Q: Which surface does this nanobody cover? Its target is a dinitrogenase iron-molybdenum cofactor biosynthesis domain-containing protein from Bacillota.

Target: MMRIAIPLADGDVAPHVGHCRSYLIADVEDGKVVHTEEVANPGHGPGGPPPVFLANQGVNLVLAWGIPQHARELFRRHGVEYIVGCHGEARRVLQDYLAGTLKLTDQGLEGDGCSCH

Starting nanobody: QWQLVESGGGLVQAGGSLRLSCTASGRTSRIHNDGWYRQTAGNEREWVAFITSVGNTKYADSVKGRFTISRDNAKNTVYLQMNSLKPEDTAVYYCARFRYGGGPSLTPDYWGQGTPVTVSS

The predicted pose of the binder on its target:
């Protein structure tokens, strides 16, 4: 099973991973989405910065448009992988990732498009 | 970040089977996608099969129904089971890895060195 998070802005991928009201959390099993929920972003709450909060939610992969360098380092430290440059409707981005057809914008934050380096 | 090493190639008679393996060494990740390509002398590499990080697969029409791609994340290994082999399947087979996205229209980020397959008539 893989748990995927996408920061939300009105159903679209939010521009920044930490500047969103909520995350779409999807559980994927055998290539299929088996559960989704929308989880409120606690902001400055006791859950810590977004990478720590998402790690504590059991998130394995973040699909986002922009992730600042500090957040990228925290994701890596906590074993959370990420892809930057995701844009458009969050549920479509999720389905495109699962199908292997996801197209990324080069207009996102600088650096690699994923954490696998 | 990854070094990909193929194995399992060789000489086989038409109608036979081979199983290719591709083992990755280096950084551990579970978000990558993988593919198999093949190349004959004088031609560009052609896409054969593709598998996503979550196990979804796609095949070139020329191999559909005969070839099966699979992967074992615990062993960091990708397989290509090739059944009902034909002389036109003779090629050097390459495994490939994509950090994100993938398929026939995208260029892989990493390549193996290749394993030759010869199918005799």
């Amino acid at each position: 099973m893989m748990r995927i998070a996408i920061p939300l802005a009105d159903g679209d991928v939010a521009p920044h991973v930490g500047h969103c009201r909520s995350y779409l959390i999807a559980d994927v099993e055998d290539g299929k989405v088996v559960h989704t929920e929308e989880v409120a972003n606690p902001g400055h709450g006791p859950g810590g910065p977004p990478p720590v909060f998402l790690a504590n939610q059991g998130v394995n992969l973040v699909l986002a448009w922009g992730i600042p360098q500090h957040a990228r380092e925290l994701f890596r430290r906590h074993g959370v992988e990420y892809i930057v440059g995701c844009h458009g409707e969050a549920r479509r981005v999720l389905q495109d990732y699962l199908a292997g057809t996801l197209k990324l914008t080069d207009q996102g934050l600088e650096g690699d498009g994923c954490s696998c380096h | 970040q990854w070094q990909l090493v193929e194995s399992g190639g060789g000489l086989v008679q038409a109608g036979g089977s081979l199983r290719l393996s591709c083992t990755a060494s280096g950084r551990t990740s579970r978000i990558h996608n993988d593919g198999w390509y093949r190349q004959t002398a004088g031609n560009e590499r052609e896409w054969v099969a593709f598998i996503t990080s979550v196990g979804n697969t796609k095949y070139a029409d020329s191999v559909k129904g005969r070839f099966t791609i699979s992967r074992d994340n615990a062993k960091n290994t990708v397989y290509l089971q090739m059944n009902s082999l034909k002389p036109e399947d003779t090629a050097v087979y390459y495994c490939a890895r994509f950090r994100y996205g993938g398929g026939p229209s995208l260029t892989p980020d990493y390549w193996g060195q290749g394993t030759p397959v010869t199918v005799s008539s």

A: It covers target strand residues M2, V28, L61, E81 and I83, a helix bearing Y97 and L98, and nearby loops. All structures and binding outcomes here are computed predictions, not measurements.

Q: Does R99L, in the binder's CDR3, make a stronger binder, a weaker one, or no change?

A: A weaker one, by prediction. R99 rests against target C114 and C116 and hydrogen-bonds to H117. Leucine cannot form that side-chain bond, but the candidate has no reliable pose, so the cause is uncertain. The start remains the parent sequence, the best so far.

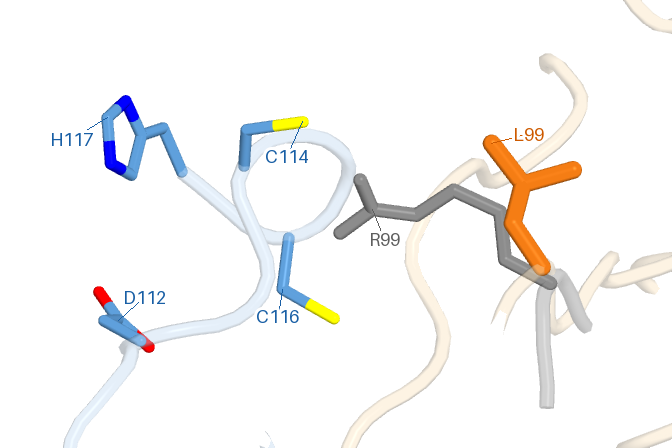
R99L near target D112, C114, C116 and H117, with the old side chain gray, the new one orange and target residues blue. Throughout, dashed lines are the polar contacts of just the one model drawn; the text counts only contacts that most of the models share.

Q: Does S105D, also in CDR3, leave the target bound more firmly?

A: No, less firmly in the prediction. S105 only grazes target K103. Aspartate might seem a natural partner for lysine, but no dependable pose emerges to support a salt bridge.

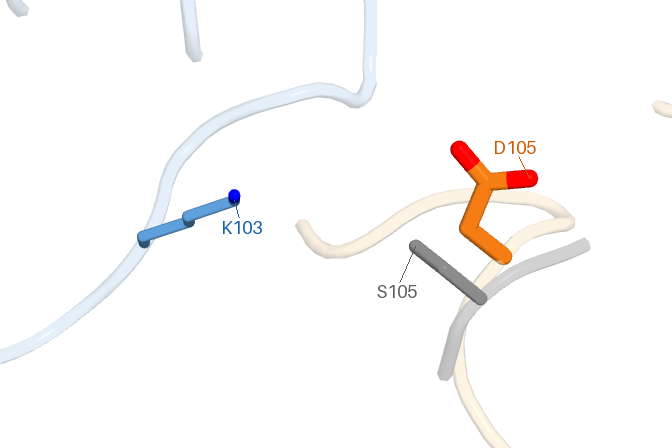
S105D beside target K103.

Q: How would a binder carrying S29I and Y100F fare?

A: Likely worse than the parent sequence. In CDR1, S29 hydrogen-bonds to target E81 and touches C116; in CDR3, Y100 lies against target I83 and L104. Both substitutions remove a hydroxyl, but the pose is uncertain and neither can be blamed alone.

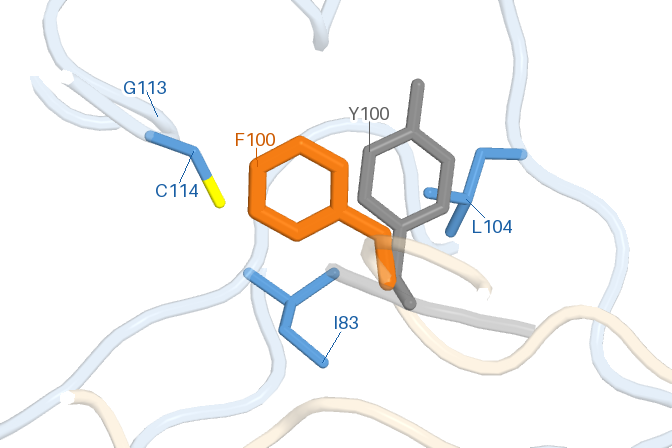
Y100F among target I83, L104, G113 and C114.

Q: How do S29V and R30F together alter the interaction?

A: It is predicted to diminish. Both CDR1 residues hydrogen-bond to target E81, R30 through its backbone. Losing the serine hydroxyl may again matter, though this candidate cannot be placed reliably and R30F may contribute.

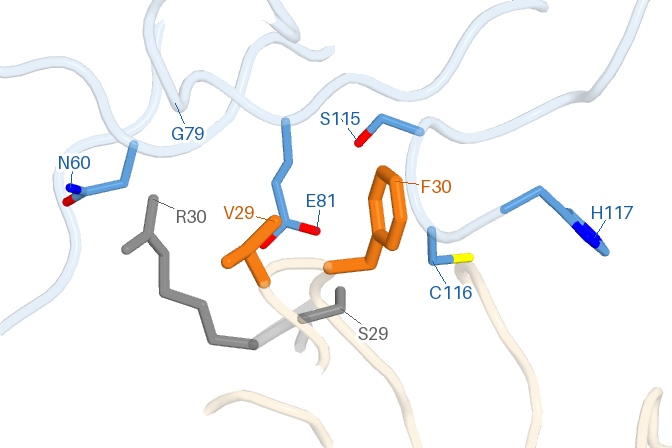
S29V and R30F, overlaid on the parent's pose, near target N60, E81 and C116.

Q: Is it true that R27N with F98W leaves binding unaffected?

A: No, predicted binding rises greatly, and this becomes the parent sequence. R27 in CDR1 only brushes target H117, while N27 makes no lasting contact. Neither aromatic at CDR3 position 98 makes one either, so contacts do not explain the gain.

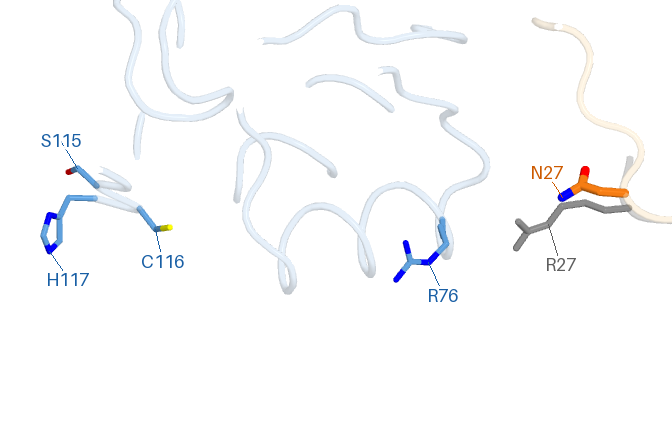
R27N with target R76, S115, C116 and H117.

Q: Would you expect the reversal, N27R, to destabilise the complex?

A: Yes, it is likely destabilised, although arginine regains its faint touch on target H117. Since W98 stays, this suggests that asparagine contributes in this background. N27 is kept.

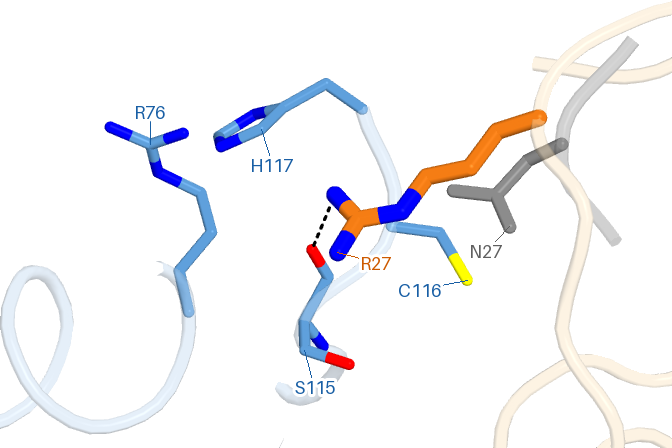
N27R with target R76, S115, C116 and H117.

Q: On this parent sequence, is R99L stronger, weaker or unchanged?

A: Much weaker, as modelled. Here R99 has no persistent target contact, yet leucine leaves the pose unresolved. No lost contact accounts for that.

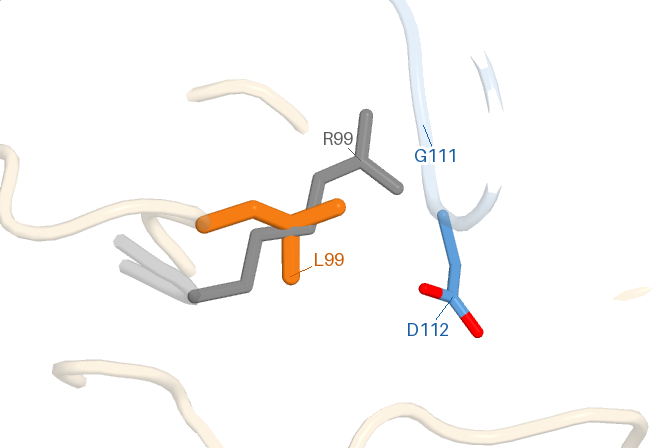
R99L near target G111 and D112.

Q: Is the target held more firmly with L106G in CDR3?

A: Yes, more firmly by prediction, and L106G joins the parent sequence. L106 skims target L102 and K103, whereas glycine has no stable contact. Removing bulk or adding backbone freedom may help the loop settle, but that is inference.

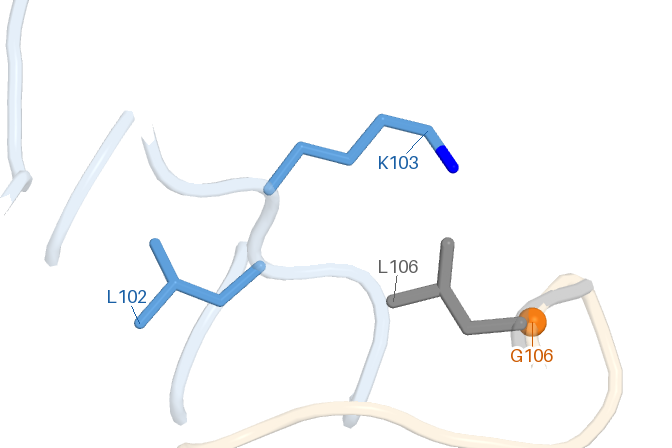
L106G beside target L102 and K103.

Q: Were the binder to carry N27R now, how would it fare?

A: Likely on par with the parent sequence, which stays. R27 now forms a salt bridge with target E81, and binder G101 gains a backbone hydrogen bond with target T101, without net benefit. The preference for asparagine apparently depends on the background.

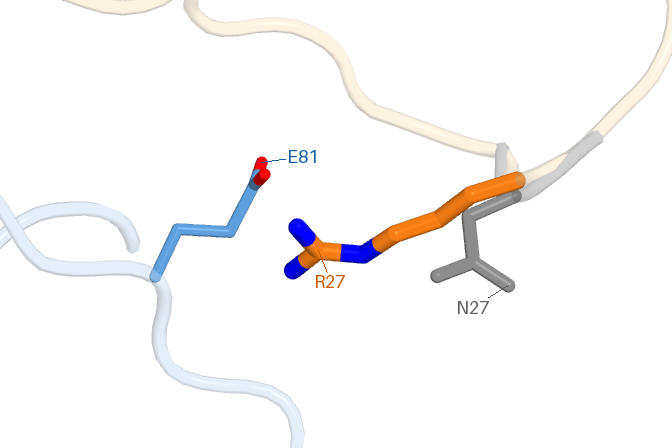
N27R beside target E81.

Q: What do N56G and Y100L do to the interaction?

A: They sharply diminish it in the prediction. N56 in CDR2 hydrogen-bonds to the backbone of target G31 and L98; glycine keeps only a glancing contact with G31. Leucine at binder position 100 retains target L104 but trades I83 for C114. Either loss could matter.

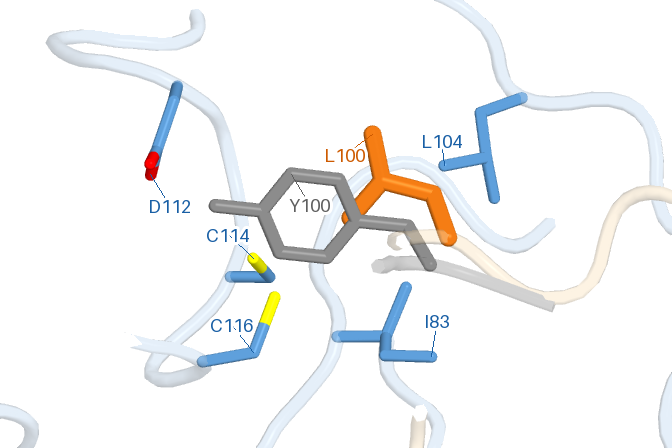
Y100L among target I83, L104, D112, C114 and C116.

Q: With G106 in place, does R99L leave binding unaffected?

A: No, computed binding drops. Neither side chain engages the target consistently, and binder G101 even gains a backbone bond to target T101. Leucine loses in every background tried, perhaps through an effect on CDR3 itself; the contacts leave it unexplained.

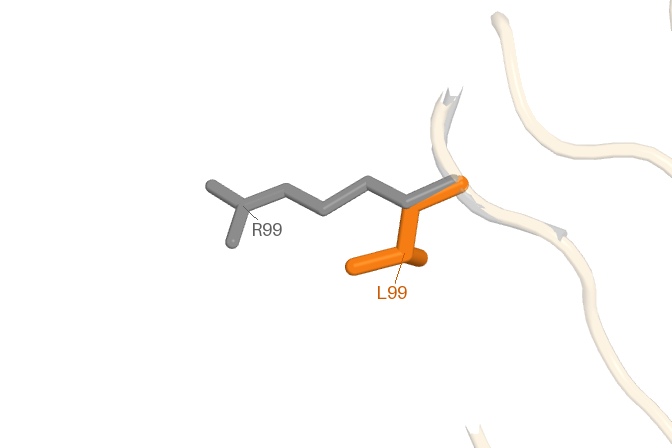
R99L, with no target residue close enough to draw.

Q: Would K58R in CDR2 destabilise the complex?

A: No, stability likely stays the same. Both long, basic side chains hydrogen-bond to the backbone of target A99, which may make them interchangeable. The bond from binder G101 to target T101 appears here too, and the parent sequence keeps K58.

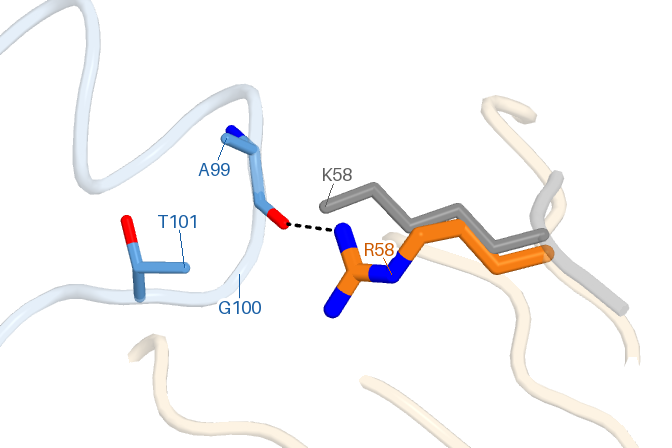
K58R near target A99, G100 and T101.

Q: Where does N33V in CDR1 fall: stronger, weaker or no change?

A: Far weaker, by prediction. N33 scarcely meets target G100, and the candidate has no trustworthy pose. Branched, nonpolar valine might disturb the local conformation, but so faint a contact cannot explain the drop.

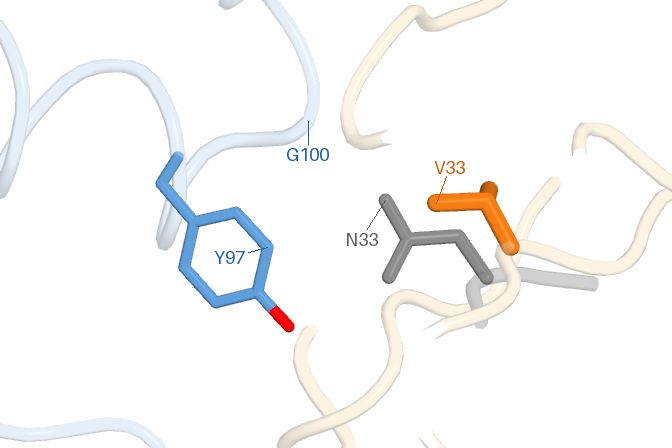
N33V near target Y97 and G100.

Q: Do R30I and K58G give a firmer hold?

A: No, the predicted hold is much less firm. R30 hydrogen-bonds to the backbone of target M1 and, through its own backbone, to E81; K58 reaches target A99. Neither replacement has a side-chain donor, a plausible cost, though the pose is uncertain and their effects cannot be separated.

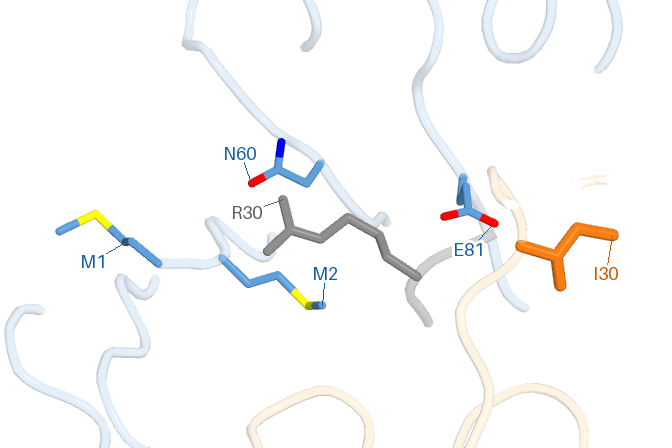
R30I, overlaid on the parent's pose, near target M1, M2, N60 and E81.

Q: How would I31K in CDR1 compare with the parent sequence?

A: Likely far worse. I31 nestles against target L61, E81 and I83, its backbone bonding to Y97. Lysine keeps only I83. Binder R30 picks up contacts with target N60, E81 and Y97, while binder V54 loses target M2 and binder Y100 loses target I83. A charge on this largely hydrophobic patch seems to shift the wider interface.

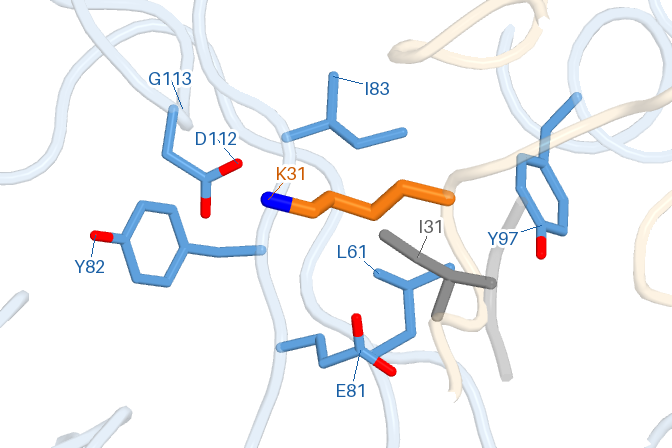
I31K among target L61, E81, I83 and Y97.

Q: How do R30H and T52V alter the interaction?

A: It is predicted to diminish greatly, with no well-defined pose. Histidine may be too short to replace R30's bond to target M1. T52 in CDR2 lightly touches target L98, A99 and G100, and valine removes its hydroxyl. Either substitution could be responsible.

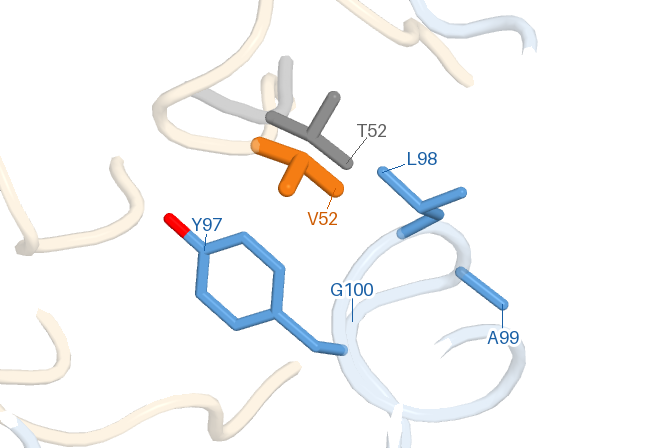
T52V beside target Y97, L98, A99 and G100.

Q: Which design is best overall?

A: The one carrying R27N, F98W and L106G, predicted to bind far better than the start, with a confidently modelled interface: QWQLVESGGGLVQAGGSLRLSCTASGNTSRIHNDGWYRQTAGNEREWVAFITSVGNTKYADSVKGRFTISRDNAKNTVYLQMNSLKPEDTAVYYCARWRYGGGPSGTPDYWGQGTPVTVSS

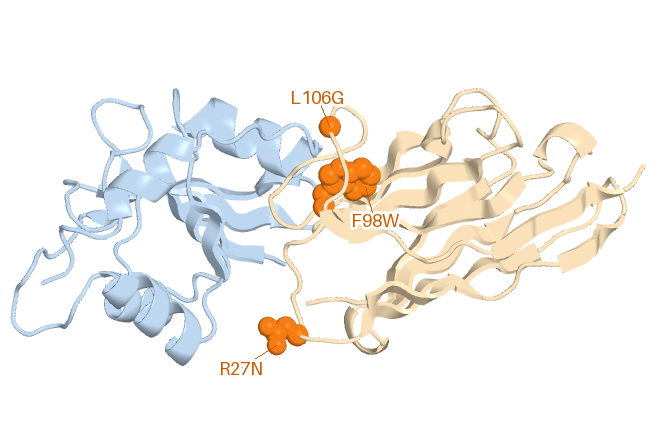
The final complex, with the target pale blue, the binder pale orange and side chains differing from the start as orange spheres.

Q: What does this target want from a binder?

A: The predictions favor hydrophobic packing surrounded by hydrogen bonds. Binder I31 covers target L61 and I83, binder V54 meets target M2, V28 and L98, and the binder's aromatic Y100 lies on target I83 and L104. Of these, only I31 is changed in isolation.

Around them, the binder's small hydroxyl residues S29 and S53 bond to target E81 and Y97. Its donors R30, N56 and K58 reach the target backbone, with arginine serving equally at 58. In CDR3, G101 and G103 pair backbone to backbone with target L102 and G100.

The predictions also favor the binder's G106, N27 together with W98, and keeping N33 and R99, despite little direct contact. They disfavor lysine at 31, valine at 33, leucine at 99, aspartate at 105, and paired substitutions that strip the hydrogen-bonding side chains.